The target is a protein containing DUF3168, a domain of unknown function, and the sequence used here may cover just that domain. Its binding site combines strands bearing aromatic and other nonpolar side chains with loops that supply charged and polar groups.

Target sequence: MQNAKDTFYTTLRDRLAAVNPARTIVVRGVTRPAVLVEENELPSDAVPVDAFRLRWVGLKADPNGAQPLVTMSCEIRYATDGNSGNGGMDRGRLLAGMDAELASAVSEHPRSAVKMSYSAAPPVAMGTNVFWGDVAFSAAATTGERLERVATVEVFCYQEAGEL

Starting sequence of the 79-residue minibinder: LDVSKLKLPKGAKVSLVSETDKSVILAVEWLGHRFMLFIFKDGISYYDQADPFKPISKKDEKKVKKFMEELAKQVLELS

Backbone model:
Amino acid sequence: MQNAKDTFYTTLRDRLAAVNPARTIVVRGVTRPAVLVEENELPSDAVPVDAFRLRWVGLKADPNGAQPLVTMSCEIRYATDGNSGNGGMDRGRLLAGMDAELASAVSEHPRSAVKMSYSAAPPVAMGTNVFWGDVAFSAAATTGERLERVATVEVFCYQEAGEL
Amino acid sequence: LDVSKLKLPKGAKVSLVSETDKSVILAVEWLGHRFMLFIFKDGISYYDQADPFKPISKKDEKKVKKFMEELAKQVLELS
């Protein structure tokens, strides 16, 4: 199911970069869209500031039929400490901006992408699609100077023969 | 949503994948094909899990479109 996770990540990342091209992060000396995957990044318990971090937290397979329907739960974590020039007093507005960016990217049609194999260069299309539902937003939480949120997206696909 | 209340053509299978205040998502199996049907208040989208070596026929596409529209009407009436 790693290809489905990578497909969703790549699609969401590209959509978020289109919504707000200025939202970037420097990782290992490279400037890129501020969208991270916990499994691909160095371990951190901290919710990232001004970036989205994806965490895959669940997988359920429905064993019915020849190709099981797989549901994967993706948590999308983000935070802001506000602008330093405003003493952090704009945290609510900045978090709401990130909420709007994420909602726009997730709700953009189509709510699907062709499942891709990233073990090839360039990536190659697989025989199924990846789909996802609406974003669900938790209540914002305050942690010191940070205002933070966890959003959840359910991601769906059929498992292909021999796919892990 | 109670999927057992939906009226289905012969051989169709439907299961609830997700339901929110914004949308209903159904997994639909019919005519040897699998679809994901997205039902919004103002319209639908559906996507075939097409095997590129086994495409759905144009005749069956018309049946599927009619079925997806009818399913959406039933779901919206039950909501």

The starting binder meets this site mainly through its strands. Its Val17 lies against target Leu69 and Phe156, while its Met36, Phe38 and Phe40 span target Phe131, Arg111 and His109. Binder Thr20 and Ser23 hydrogen-bond to target Asp134, and binder Asp48 and Gln49 form hydrogen bonds with target Asn129.

All structures and changes in binding described here are computed, not measured. Every mutation is in the binder, and each variant is built from and compared with the current lead, initially the starting design.

## Variant 1: M36F and E61A

Briefly, what do M36F and E61A do to predicted binding? They improve it greatly.

In the binder's third strand, Met36 touches only target Phe131. Phe36 keeps that partner and also reaches target Leu69, Phe156 and Tyr158. Binder Ala50 gains a backbone hydrogen bond with target Asn129, and binder Tyr46 replaces Phe40 against target His109, although binder Tyr47 loses its contacts.

A broad, rigid ring plausibly fills this hydrophobic patch better than a flexible methionine. Position 61, in the binder's helix, has no lasting target contact as either residue, but the two mutations are not tested separately, so neither can take sole credit. Both are carried forward in the new lead.

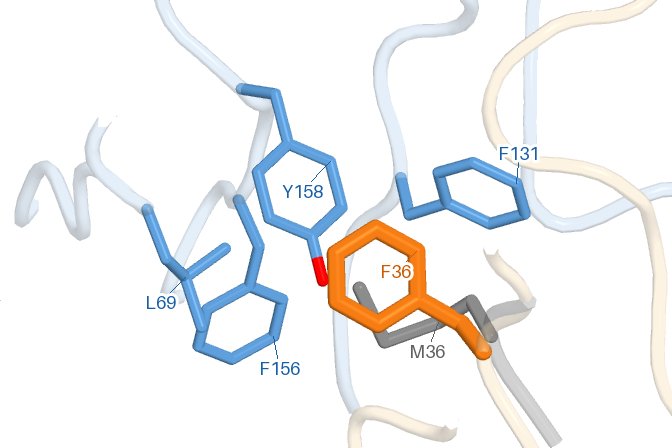
M36F is shown with the old side chain in gray, the new one in orange, and target Leu69, Phe131, Phe156 and Tyr158 in blue. These views use one predicted model apiece and draw its polar contacts as dashes; the discussion ignores those that don't recur across predictions.

## Variant 2: A27Y and F53W

With A27Y and F53W, is the binder expected to attach better than before? No, it is expected to attach far less well.

In the current lead, Ala27 on the second strand just grazes target Leu69 and Tyr158, and the loop residue Phe53 rests on target Val114 and Ala125. The variant has no reliable bound arrangement from which to read new contacts. Both mutations add bulk, so crowding is plausible, but this pair alone cannot show where. Neither is kept.

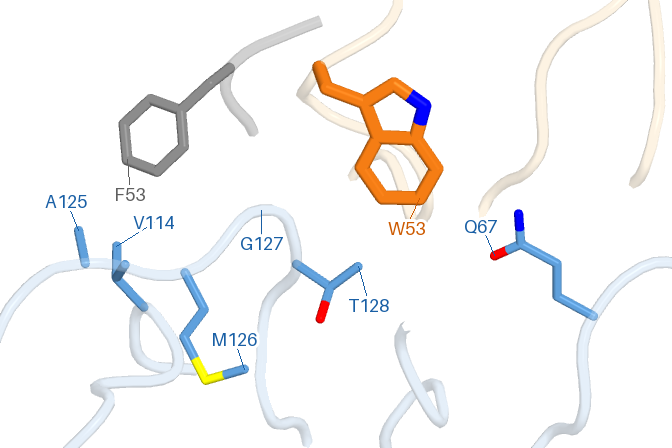
F53W is shown near target Val114, Ala125, Met126 and Gly127.

## Variant 3: R34V

What does R34V do to binding in the model? It impairs it severely.

Arg34, on the binder's third strand, hydrogen-bonds to target Gln67 and lies against target Tyr158. With valine there, the binder cannot be placed with confidence. Arginine offers a long stem to lay beside a ring and a polar tip to donate hydrogen bonds. Valine probably lacks the reach for the first job and has no group for the second. Arg34 stays.

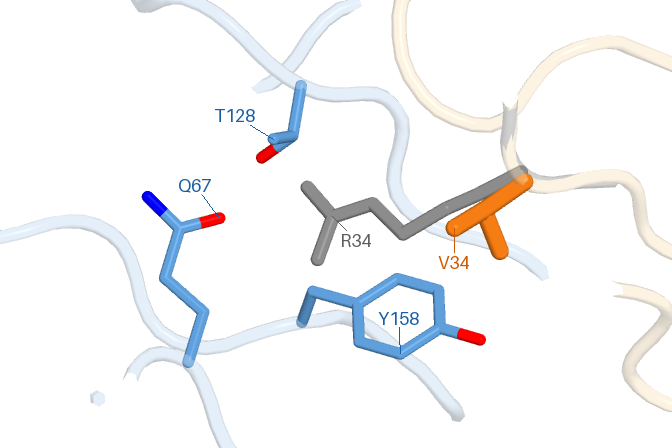
R34V is overlaid on the earlier design's pose, with target Gln67, Thr128 and Tyr158.

## Variant 4: S15K

Is S15K predicted to be beneficial, detrimental or neutral? Beneficial.

Ser15, on the binder's first strand, makes no lasting contact with the target, whereas Lys15 brushes target Asp62. A long, positively charged side chain may benefit from being near that acidic loop residue. The contact is slight, so charge attraction is a tentative explanation and no firm salt bridge is established. S15K joins M36F and E61A in the current lead.

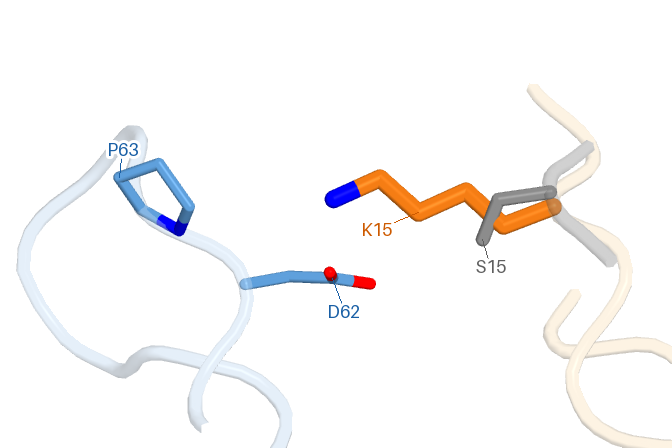
S15K is shown beside target Asp62 and Pro63.

## Variant 5: S23H and R34Y

What is the predicted outcome of S23H with R34Y? A large reduction in binding.

On the binder's second strand, Ser23 hydrogen-bonds to target Asp134, while His23 merely touches it. Binder Tyr34 keeps the contact with target Tyr158 but lacks arginine's hydrogen bond to target Gln67. Binder Thr20 also loses its bond to Asp134, and binder Gln49 its backbone bond to target Asn129.

New contacts, including a hydrogen bond from binder Ser18 to target Glu154, apparently do not compensate. The pattern suggests that well-placed polar groups matter here, though the blame cannot be divided between the mutations. The lead is unchanged.

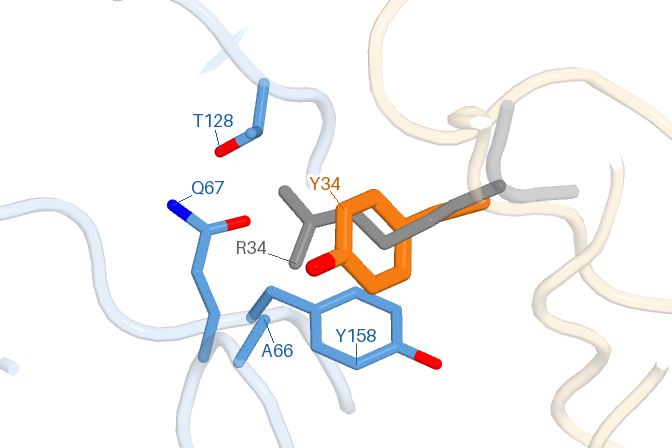
R34Y is shown with target Ala66, Gln67, Thr128 and Tyr158.

## Variant 6: Y46F

Is Y46F a predicted upgrade over the current lead? No, it is a steep downgrade.

Tyr46, on the binder's fourth strand, sits against target His109, and Phe46 does not hold that contact. Farther along, binder Gln49 and Ala50 lose their backbone hydrogen bonds to target Asn129, although Gln49 forms a different bond to that residue's backbone. Binder Tyr47 and Gln49 replace Asp48 against target Phe131.

Only a hydroxyl has been removed. It may help seat the strand beside the polar histidine, but no hydrogen bond from it is evident, so the contacts only partly explain so large an effect. Tyr46 is retained.

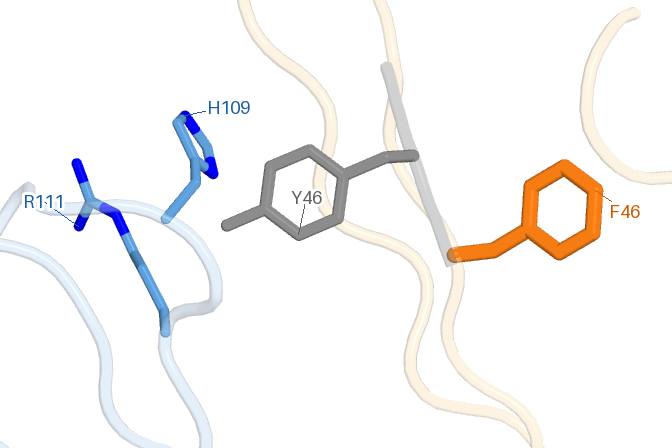
Y46F is shown with target His109 and Arg111.

## Variant 7: V17Q and F36Y

In short, how do V17Q and F36Y affect modelled binding? They impair it.

Val17, on the binder's first strand, touches target Phe156, and Gln17 extends to target Leu69 and Phe131 as well. Binder Tyr36 keeps Phe131 and Tyr158 and hydrogen-bonds to the backbone of target Asn129, but gives up Leu69 and Phe156.

Both mutations bring polar groups to a hydrophobic patch, where the cost of shedding water may outweigh the added contacts. Either or both could be responsible, and neither is carried forward.

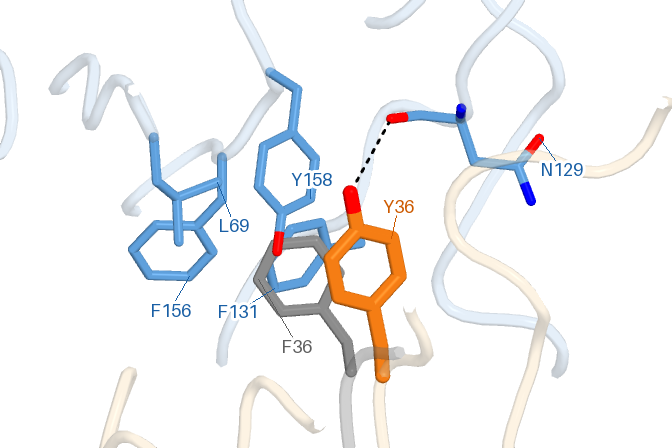
F36Y is shown among target Leu69, Asn129, Phe131, Phe156 and Tyr158.

## Variant 8: V17I

After V17I, should the binder attach better, according to the prediction? No, about as before.

Ile17 preserves valine's contact with target Phe156 and adds target Leu69, while binder Phe38 also reaches Phe156. Isoleucine is nonpolar and branched close to the backbone, like valine, and both suit a strand. The site seems to accommodate the extra carbon without rewarding it. The current lead keeps Val17.

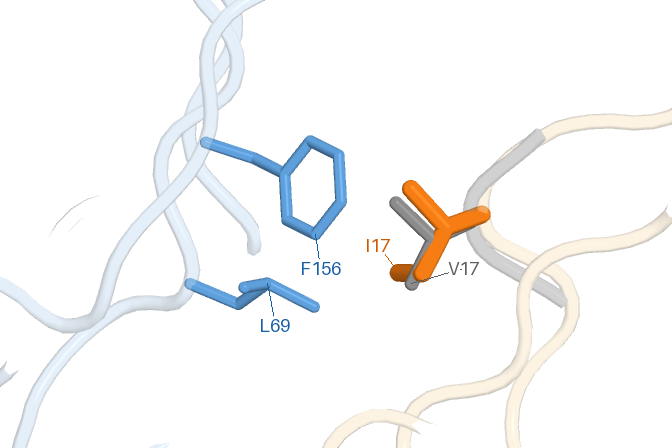
V17I is shown beside target Leu69 and Phe156.

## Variant 9: F40D

How does F40D change the binder's predicted hold on the target? It weakens it greatly.

Phe40, on the third strand, lies against target Arg111. With Asp40, no dependable bound structure emerges. An acid might seem a natural partner for arginine, but an aromatic face also suits its long stem and flat, charged tip. Aspartate gives up that surface and may be repelled by nearby target Asp134. The mutation is dropped.

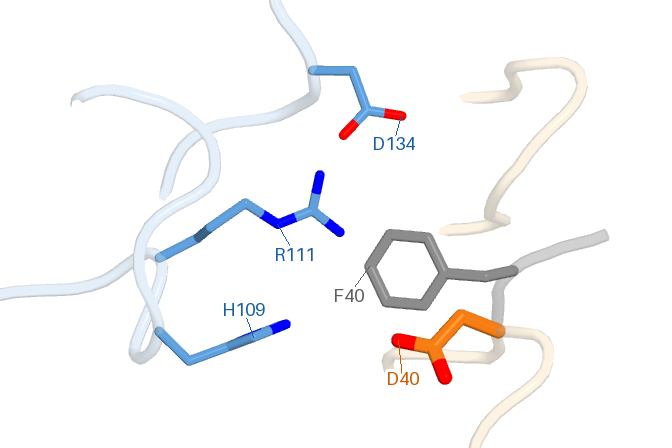
F40D is shown with target His109, Arg111 and Asp134.

## Variant 10: S18P and Y46F

Which label fits the predicted effect of S18P with Y46F: beneficial, detrimental or neutral? Detrimental, and strongly so.

In the current lead, Ser18 on the first strand lightly touches target Phe156, and Tyr46 meets target His109. The variant's placement is too uncertain to assign contacts. Proline can disrupt a strand because it restricts the backbone and lacks an amide hydrogen. However, Y46F alone already causes a large predicted loss, so the contribution of S18P is unknown. Neither is kept.

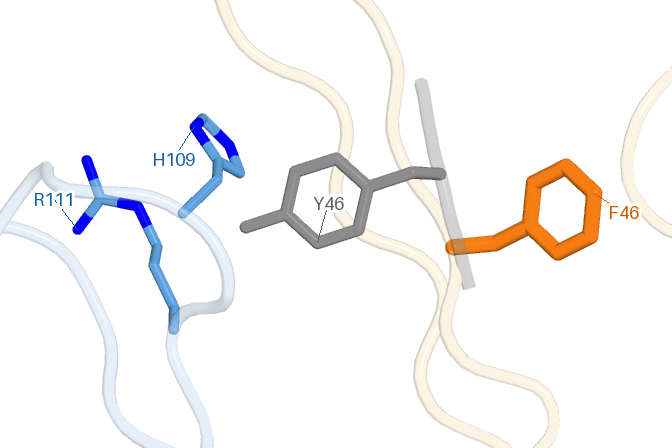
Y46F is shown near target His109 and Arg111.

## Variant 11: V17F and D48F

What outcome is computed for V17F with D48F? A sharp reduction in binding.

Binder Val17 contacts target Phe156, and binder Asp48, on the fourth strand, contacts target Phe131. With phenylalanine at both positions, the model finds no convincing way to seat the binder. The rings may be too large for the available space, despite their aromatic neighbors, though neither mutation is isolated. The current lead stands.

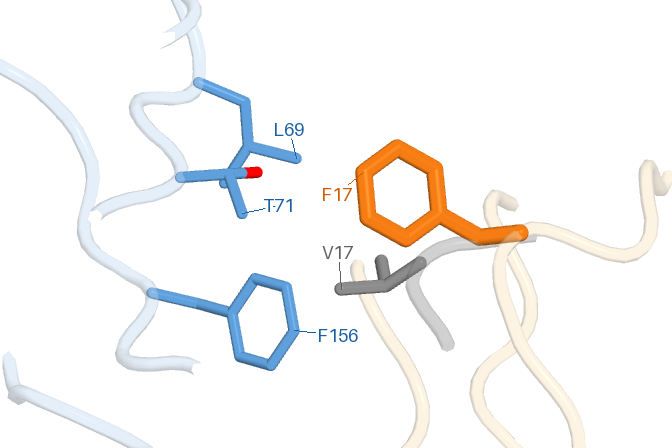
V17F is shown with target Leu69, Thr71 and Phe156.

## Variant 12: V17I and D51T

Do V17I and D51T upgrade the current lead's predicted binding? No, they are a major downgrade.

Ile17 still touches target Phe156. Asp51, in a binder loop, skims target Gly127 and Thr128, whereas Thr51 has no lasting contact. The binder shifts on the target, and its Phe40, Tyr46 and Asp48 lose target Arg111, His109 and Phe131, respectively. Binder Tyr47 and Gln49 move against Phe131 instead.

Since V17I alone is about neutral, the evidence points to D51T, at least in this combination. Its faint original contacts explain little, but aspartate often stabilizes turns and may shape this loop. Both mutations are discarded.

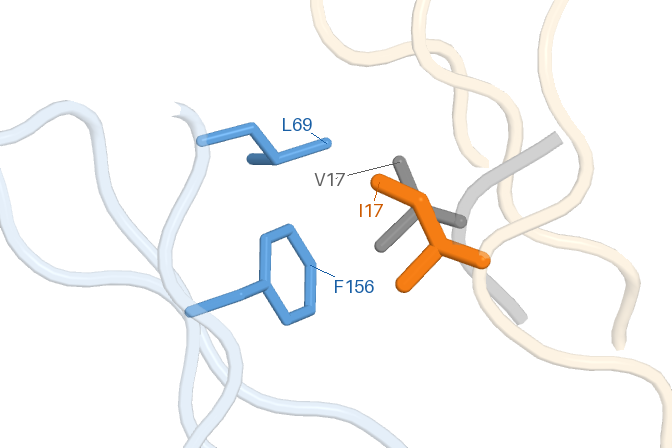
V17I is shown next to target Leu69 and Phe156.

## Variant 13: F53W

Briefly, what does F53W alone do to predicted binding? It has essentially no effect.

Binder Trp53 keeps phenylalanine's contact with target Val114, exchanges target Ala125 for Gly127, and hydrogen-bonds to the backbone of target Met126. The position appears to accept either ring, with gains and losses roughly balancing.

This makes A27Y the likelier source of the predicted loss in variant 2, perhaps because tyrosine crowds a space that fits alanine. The current lead keeps Phe53.

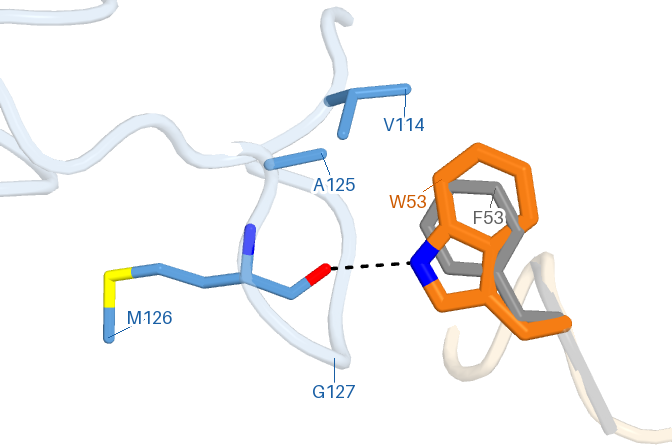
F53W is shown with target Val114, Ala125, Met126 and Gly127.

## Variant 14: F38P

Is the binder predicted to attach better with F38P? No, it attaches far less well in the model.

Phe38, on the third strand, lies against target Arg111 and Phe131, while Pro38 maintains no target contact. Binder Thr20 also loses its hydrogen bond to target Asp134. New contacts from binder Tyr46 to Arg111 and from binder Asp48 to target Ser112 apparently fall short of replacing them. Proline removes a broad contact surface and probably distorts the strand too. Phe38 stays.

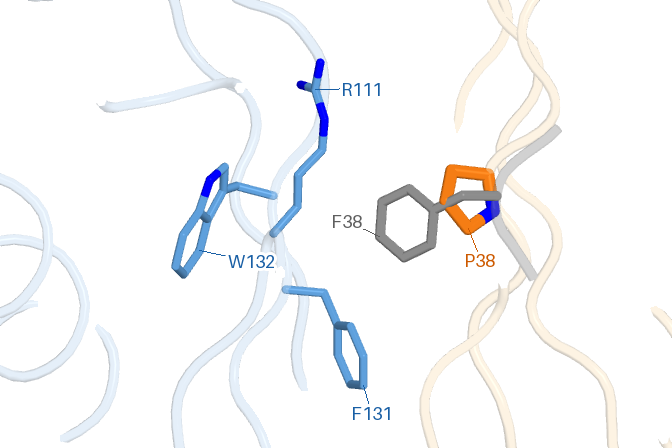
F38P is shown with target Arg111, Phe131 and Trp132.

## Variant 15: K15E and F38Y

What are K15E and F38Y expected to do to binding? They impair it severely.

Binder Glu15 loses lysine's light contact with target Asp62. The binder changes position, leaving its Tyr38 against target Leu69 and Tyr158 instead of Arg111 and Phe131. The hydrogen bond from binder Thr20 to target Asp134 disappears.

Glutamate may repel Asp62, consistent with the predicted benefit of lysine, and the added hydroxyl may fit poorly in Phe38's original spot. The two effects cannot be separated, and neither mutation is kept.

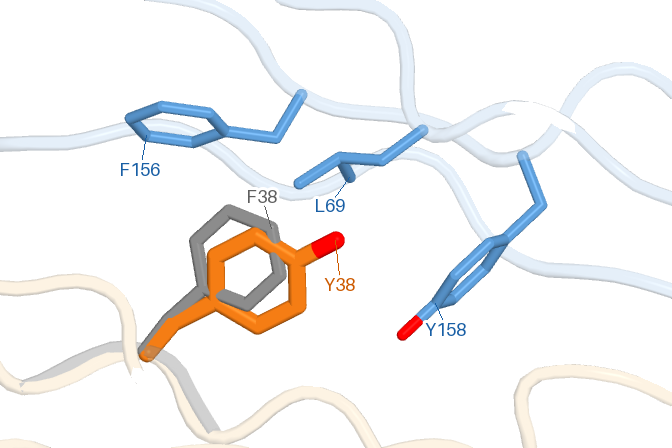
F38Y is shown with the old binder overlaid on the new pose, near target Leu69, Phe156 and Tyr158.

## The resulting design

The best design overall is variant 4, carrying S15K, M36F and E61A. It is predicted to bind far better than the starting design, and its interface is modelled with confidence.

Final sequence: LDVSKLKLPKGAKVKLVSETDKSVILAVEWLGHRFFLFIFKDGISYYDQADPFKPISKKDAKKVKKFMEELAKQVLELS

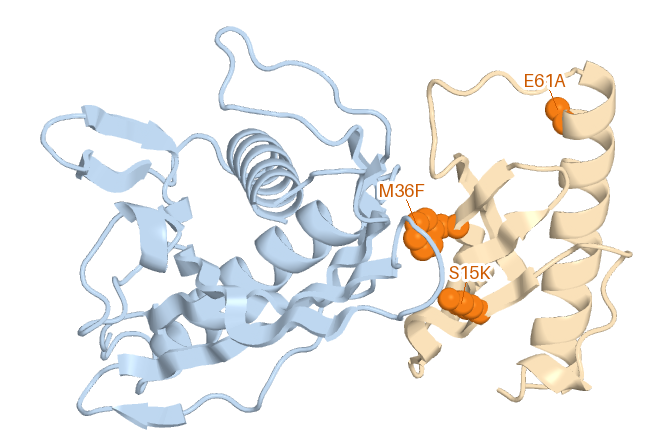
The final complex is shown with the target in pale blue, the binder in pale orange, and the side chains that differ from the start as orange spheres.

## What the target wants from a binder

The predictions favor a row of phenylalanines on the binder's third strand. Phe36 covers target Leu69, Phe131, Phe156 and Tyr158, though its gain comes paired with E61A. Phe38 spans target Phe131 and Arg111, and Phe40 also rests on Arg111. Beside them, binder position 17 suits valine or isoleucine, and position 53 accepts phenylalanine or tryptophan against target Val114.

Around these nonpolar contacts, the predictions favor specific polar partners: binder Arg34 for target Gln67 and Tyr158, binder Tyr46 for target His109, and binder Lys15 near target Asp62. The best model also retains hydrogen bonds from binder Thr20 and Ser23 to target Asp134, and backbone bonds from binder Gln49 and Ala50 to target Asn129.

The clearest mutations to avoid, each predicted to be costly alone, are R34V, F38P, F40D and Y46F. A27Y and D51T are suspect by comparison between variants. Evidence from pairs also cautions against polar groups at binder positions 17, 36 and 38, extra bulk at 17, 23 and 48, and negative charge at 15. Added contacts do not guarantee a predicted gain, and the models favor side chains that fit while leaving the surrounding hydrogen bonds in place.